Student: The target is a DUF5659 domain-containing protein from the Patescibacteria group: MKNEIQAHEGFYGTSDLALAAVISLSSPILIVDKRNPRRAEFYFRQDADLDRLVDEYWKGQLKVEPQQYFNQLRIVKARLYGEE

The starting antibody Fv, numbered sequentially along each chain, is: VH: EVKLVESGGDLVKPGGSLKLSCAASGFIFSVSSMSWVRQTPDKRLEWVATIRSGDGTTYYPDSVKGRFTISRDNAKNTLYLQMSSLKSEDTAMYYCARRGYDSDKPASYWGQGTTVTVSS VL: DIELTQSPSSLTVTAGEKVTMSCKSSQSLYLKQLGIYLLTWYQQKPGQPPKLLIYWASNRASGVPDRFTGSGSGRDFTLTISSVQAEDLAVYYCQNRVSKPPTFGAGTKLELK

Predicted starting complex, target first:
Amino acid sequence: MKNEIQAHEGFYGTSDLALAAVISLSSPILIVDKRNPRRAEFYFRQDADLDRLVDEYWKGQLKVEPQQYFNQLRIVKARLYGEE
Amino acid sequence: EVKLVESGGDLVKPGGSLKLSCAASGFIFSVSSMSWVRQTPDKRLEWVATIRSGDGTTYYPDSVKGRFTISRDNAKNTLYLQMSSLKSEDTAMYYCARRGYDSDKPASYWGQGTTVTVSS
Amino acid sequence: DIELTQSPSSLTVTAGEKVTMSCKSSQSLYLKQLGIYLLTWYQQKPGQPPKLLIYWASNRASGVPDRFTGSGSGRDFTLTISSVQAEDLAVYYCQNRVSKPPTFGAGTKLELK
Repeated sequence: MKNEIQAHEGFYGTSDLALAAVISLSSPILIVDKRNPRRAEFYFRQDADLDRLVDEYWKGQLKVEPQQYFNQLRIVKARLYGEE
Repeated sequence: EVKLVESGGDLVKPGGSLKLSCAASGFIFSVSSMSWVRQTPDKRLEWVATIRSGDGTTYYPDSVKGRFTISRDNAKNTLYLQMSSLKSEDTAMYYCARRGYDSDKPASYWGQGTTVTVSS
Repeated sequence: DIELTQSPSSLTVTAGEKVTMSCKSSQSLYLKQLGIYLLTWYQQKPGQPPKLLIYWASNRASGVPDRFTGSGSGRDFTLTISSVQAEDLAVYYCQNRVSKPPTFGAGTKLELK
């Protein structure tokens, strides 16, 4: 049986594509968990920079360069749907 | 400095209820997954509840499922464990724990614990 | 469910000796996507909460002395203390990080003569 990553392993997981795109501007996507096809989850290594970024995102205070963000969202969707 | 302080441990009778608290500071609580871990008198360790940041997903082992509820108040930086239908085998030191990081390395932070004793 | 068997249950040694203790898992703890083993070692000194010692089978946590070495693969893991110091008196627990939630071995108690 293949072992799977879990939230308690010190990684940050999210099914929010916008948040996953923003995090992936500065941190690599480590795992895409597609076990639930309606709710894929993206995992990242958690550190102080990630925590600050996520906190700013939820507070509505995060700013990104629009073209860089748009391109990254395209990459995140490609990881979700294979080579799209 | 990461700081976790548990409270609310007490002596209770079987079938009773108890709510534990963990005051947290020194990190961004709202983004952190948090856990309760217990150590029984025979020194065995058991992870008894976890709550994720973000969507608040919880999970429990079968030994406490349906009896224990983990919750959090992000505005107060406080983690809770509501325990009900307590049994003698729930007697333990209860730790609040956080998986985090030290720079870019995985780290684990534990409080000093609070003691729950379930006896007649 | 994944069972962890730690052996021996206790060790009594002289300061400066090399100590090796074992943790055997009923199933592989390998996470292929990241090339790591989801096995953790904790040290618990008397009167203290557990402290992270080794993560991913072989990586020392911050502040852990070089005399502590984690090794092994698949289902068989060891913790080695190359030259035991007085401050190393503790119970050592392995933990599988594959289970939901994670589970611990029963521990190996290290004592000095």

Tutor: The structures and the effects on binding are all computational predictions, not experimental measurements.

Student: What happens with heavy Y101L and light Y30L? Heavy Y101 lies against target Q46, D47, A48 and D51, hydrogen-bonding to D51, while the light Y30 backbone bonds to target N3.

Tutor: The pair is expected to reduce affinity. The binder shifts, heavy L101 only grazes that patch, and light L30 has no stable contact. Losing the broad ring and its hydroxyl may matter, but either substitution could be responsible.

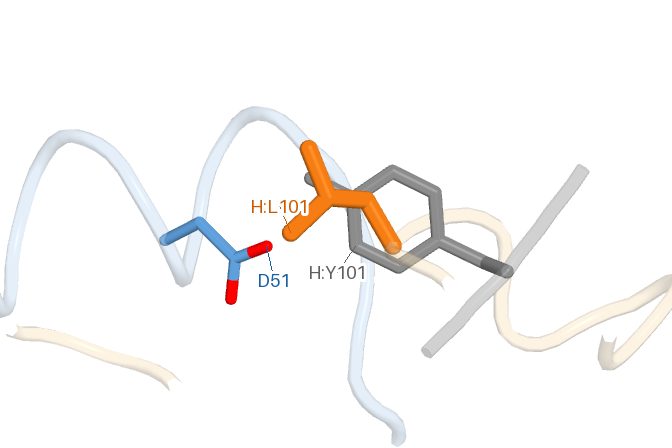
Heavy Y101L near target D51, with the old binder laid onto the new pose, the old side chain gray, the new one orange and target residues blue. Dashes in these pictures mark polar contacts in a single prediction; the text counts only contacts that most of the models share.

Student: And heavy Y101W alone, at that same Q46 to D51 patch?

Tutor: Computed binding stays about level, so the starting design remains the baseline. The tryptophan gives up D51 but rests on target G10, F11, R45, Q46 and D47, with hydrogen bonds to the G10 and Q46 backbones. These contacts apparently offset the loss.

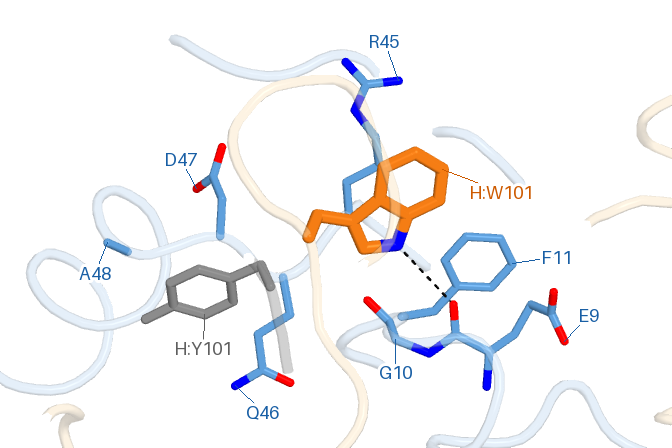
Heavy Y101W with target G10, F11, R45, Q46 and D47.

Student: What about heavy S53T, D55Y and Y59F? S53 brushes target Y12, D55 forms a salt bridge with target R39 while near E41, and Y59 has no regular partner.

Tutor: This variant comes out behind in the prediction. T53 still only brushes Y12, and neither new ring finds a lasting contact. The salt bridge may be missed because nothing replaces it, though its role isn't isolated.

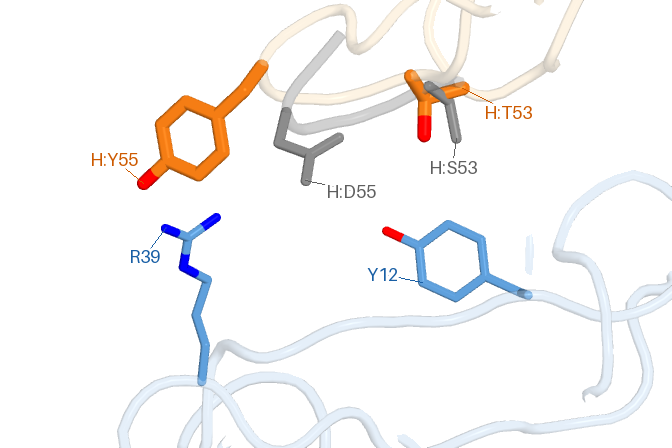
Heavy D55Y and S53T with target Y12 and R39.

Student: Suppose heavy Y101W comes with heavy R99G, where the arginine lightly touches target H8 and E9?

Tutor: The modelled interaction gets much weaker, and the binder cannot be placed reliably. Since Y101W alone is neutral, suspicion falls on R99G. Glycine removes a positive charge near E9 and may loosen the loop.

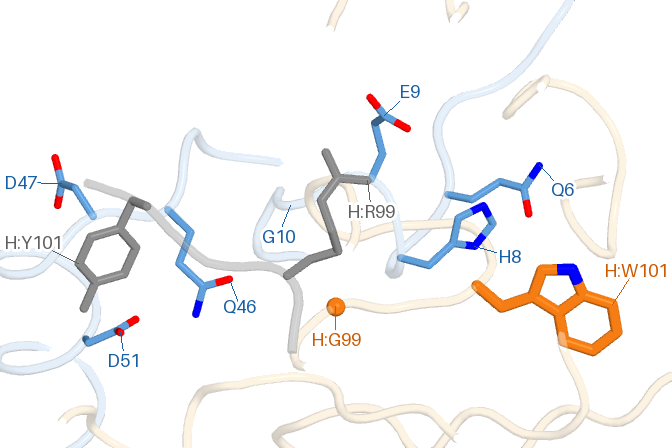
Heavy Y101W and R99G, laid onto the earlier design's pose, with target H8, E9, Q46 and D51.

Student: How does heavy G54E fare? The glycine has no consistent target contact.

Tutor: It is expected to enhance affinity, and becomes the baseline. The glutamate settles against target G13, and the heavy D104 backbone gains a hydrogen bond to target R45, although heavy R52 leaves target A7. A side chain here probably reaches surface that glycine cannot.

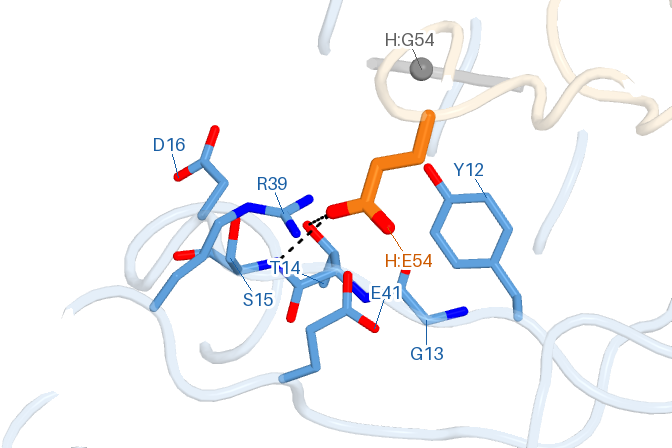
Heavy G54E with target Y12, G13, T14 and R39.

Student: Next is heavy A107Y, where the alanine skims target E9.

Tutor: That is expected to hurt. The tyrosine finds no steady partner, and contacts with target R45, E4 and Q6 disappear elsewhere. Its bulk may disturb neighboring loops.

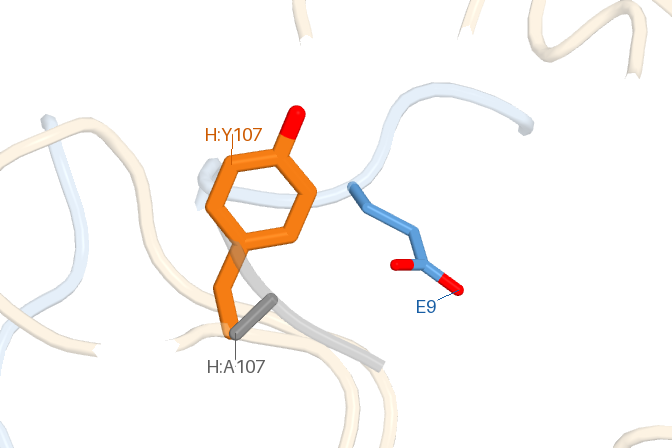
Heavy A107Y with target E9.

Student: And light K100I? The lysine pairs with target E4 and leans on Q6.

Tutor: Predicted affinity hardly moves, and the baseline stays. Isoleucine rests against E4 in a shifted pose. Heavy R98 gains a salt bridge to target D51 while light-chain bonds to target N3 vanish, so gains and losses may cancel.

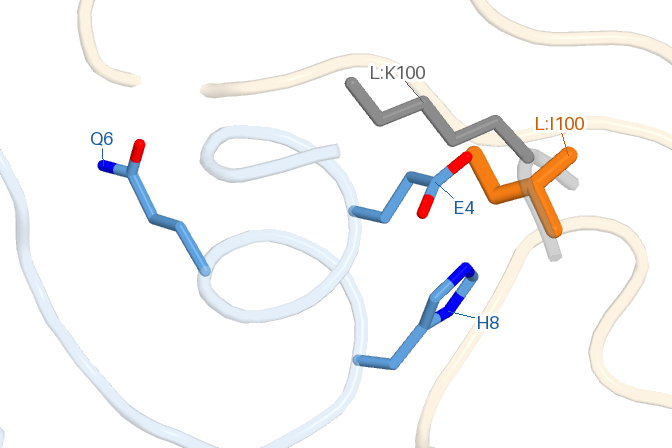
Light K100I with target E4, Q6 and H8.

Student: What of heavy S108K with light Y30H? The serine is just in reach of target E9, and the tyrosine's backbone bonds to target N3.

Tutor: Computed binding goes down sharply, with no dependable pose. A lysine near a glutamate sounds attractive, but there are no trustworthy contacts to explain the result or separate the substitutions.

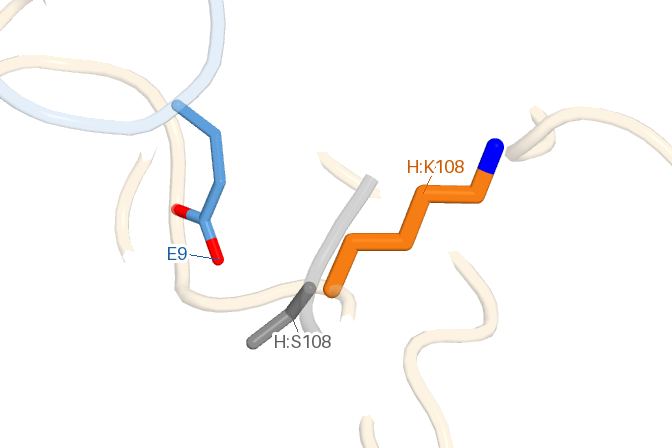
Heavy S108K, laid onto the earlier design's pose, with target E9.

Student: Now heavy Y101A, light Y30I and light L31A. The tyrosines meet the target's Q46 to D51 patch and N3 respectively, and L31 lies on target E4 and I5.

Tutor: The modelled interaction gets weaker. Heavy A101 keeps only Q46 and D47, and both light positions lose their hold. The two alanines probably cover too little surface, though the blame cannot be divided.

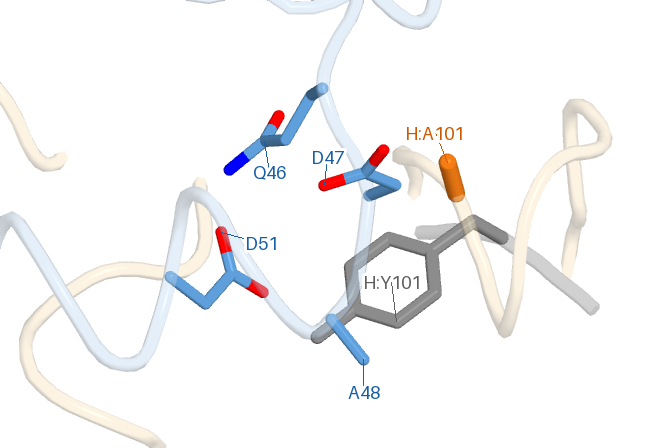
Heavy Y101A with target Q46, D47, A48 and D51.

Student: What do heavy R98T and S103V do? In this baseline, R98 only grazes target D51, and S103 target D47.

Tutor: Together they are expected to reduce affinity. Neither replacement engages the target. Removing a positive charge and a hydroxyl beside two aspartates may make a poorer match, even where direct contact is slight.

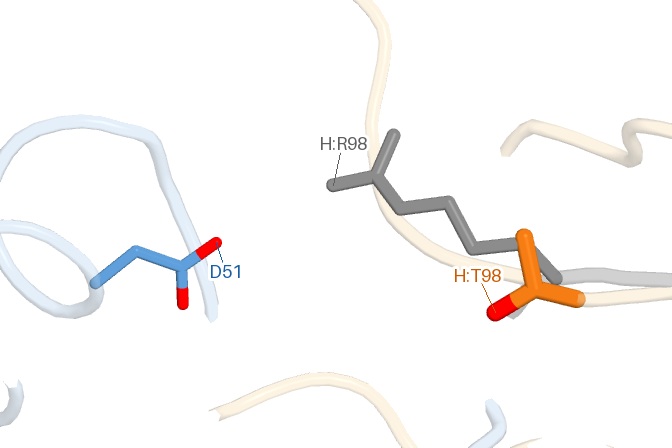
Heavy R98T with target D51.

Student: How about heavy S32N, D55S and Y101F? S32 has no stable contact, D55 pairs with target R39 near E41, and Y101 covers the Q46 to D51 patch.

Tutor: This variant comes out ahead in the prediction, and all three carry forward. N32 hydrogen-bonds to target Q46 and D51, while S55 sits free. F101 lies on target G10, F11 and R45, with a backbone bond to Q46. Asparagine may take over D51 while the ring fits elsewhere, but no single substitution can claim the gain.

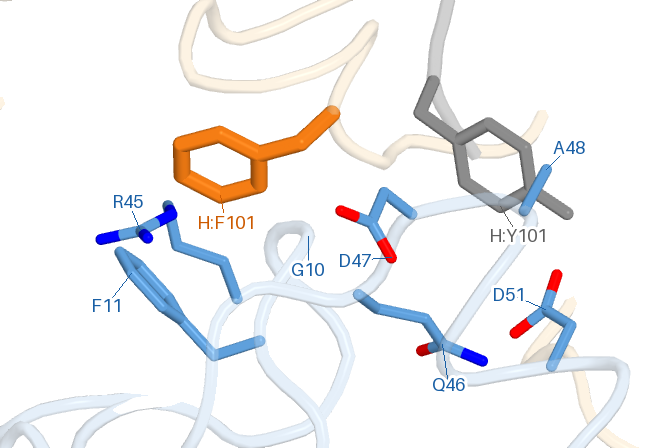
Heavy Y101F with target G10, F11, R45, Q46 and D51.

Student: And light L34G? The leucine nestles against target F11, L30 and I31.

Tutor: It is expected to hurt badly. Glycine scarcely reaches I31, and the binder shifts. New salt bridges to target E9 and E4 don't compensate, suggesting that covering this hydrophobic patch is central.

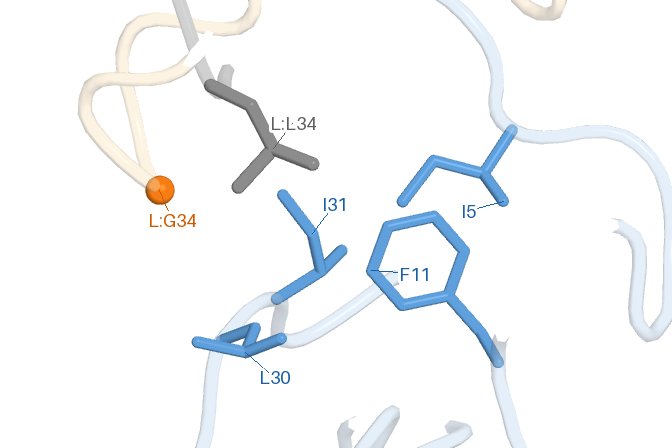
Light L34G with target F11, L30 and I31.

Student: What if light L34R goes on that patch, alongside heavy S33L, where the serine touches target H8?

Tutor: Computed binding falls steeply, and no convincing pose emerges. A charge probably suits the greasy patch poorly, though heavy L33 might also crowd H8.

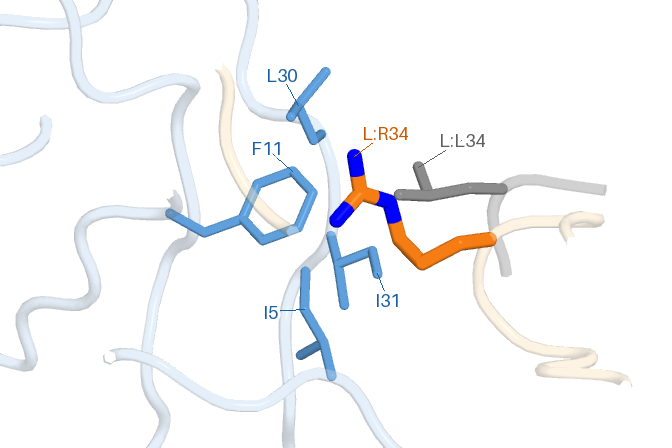
Light L34R, laid onto the earlier design's pose, with target F11, L30 and I31.

Student: Then light L34N at the same patch, with heavy I28E and N32T? Heavy I28 rests on target D51, R52 and D55, and heavy N32 bonds to target Q46 and D51.

Tutor: This comes out far behind in the prediction, and its placement is uncertain. Asparagine is polar for that patch, glutamate could repel the aspartates, and threonine may miss the hydrogen bonds. Any of these could contribute.

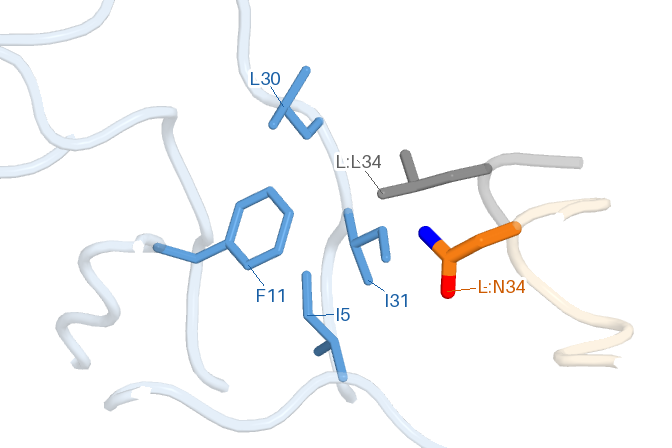
Light L34N, laid onto the earlier design's pose, with target F11, L30 and I31.

Student: What about heavy G100T with light K100V? The glycine brushes target G10 and Q46, and the lysine lies against target Q6.

Tutor: The modelled interaction gets stronger, making this the baseline. Heavy T100 hydrogen-bonds to the target Q46 backbone, and light V100 meets target H8. As the binder shifts, heavy E54 gains target T14 and W58, while the bonds to target N3 go. The new threonine bond may help, but the two effects aren't separated.

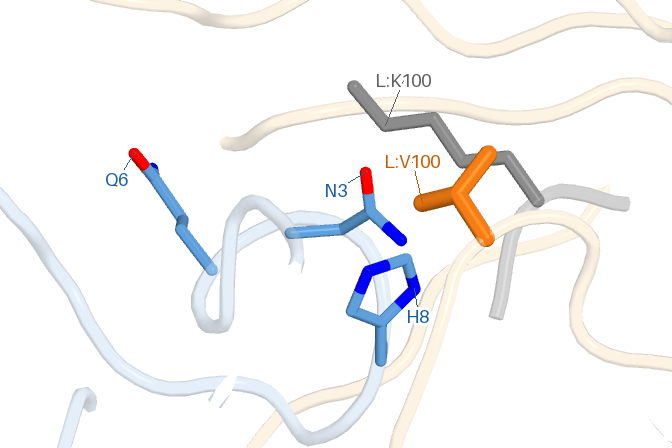
Light K100V with target N3, Q6 and H8.

Student: Which design is best overall?

Tutor: That last one, combining heavy S32N, G54E, D55S, G100T and Y101F with light K100V. It has a confidently modelled interface and comes out far ahead of the start in the prediction: VH: EVKLVESGGDLVKPGGSLKLSCAASGFIFSVNSMSWVRQTPDKRLEWVATIRSESGTTYYPDSVKGRFTISRDNAKNTLYLQMSSLKSEDTAMYYCARRTFDSDKPASYWGQGTTVTVSS VL: DIELTQSPSSLTVTAGEKVTMSCKSSQSLYLKQLGIYLLTWYQQKPGQPPKLLIYWASNRASGVPDRFTGSGSGRDFTLTISSVQAEDLAVYYCQNRVSVPPTFGAGTKLELK

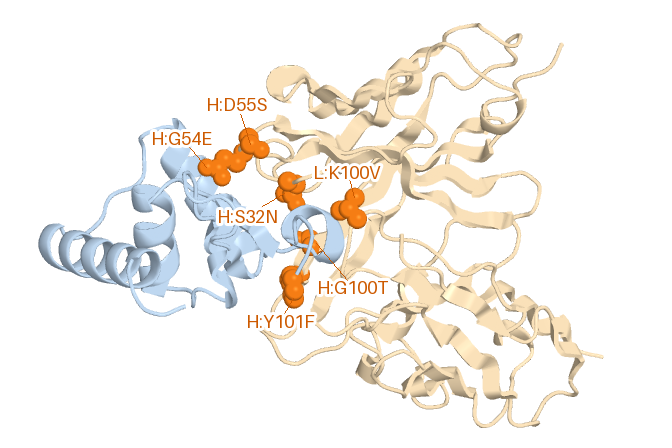
The final complex, with the target pale blue, the binder pale orange and side chains that differ from the start as orange spheres.

Student: So what does this target want from a binder?

Tutor: The predictions favor a hydrophobic side chain at light 34, covering target F11, L30 and I31, and an aromatic ring at heavy 101, beside target G10, F11 and R45. They favor hydrogen-bonding partners for the target's Q46 backbone and D51, supplied here by heavy T100 and N32, and a glutamate at heavy 54 reaching target T14.

The preferred design also keeps heavy I28 and V31 against the target helix bearing D51 and D55. Its arginines face acids: heavy R99 and light R97 at target E9, heavy R98 at D51, and heavy R52 at E41. Light 100 can do without its charge.

The models argue against glycine at light 34 and tyrosine at heavy 107. Less certainly, since these come in combinations, they disfavor polar residues at light 34, losing the ring at heavy 101, and removing the arginines at heavy 98 and 99.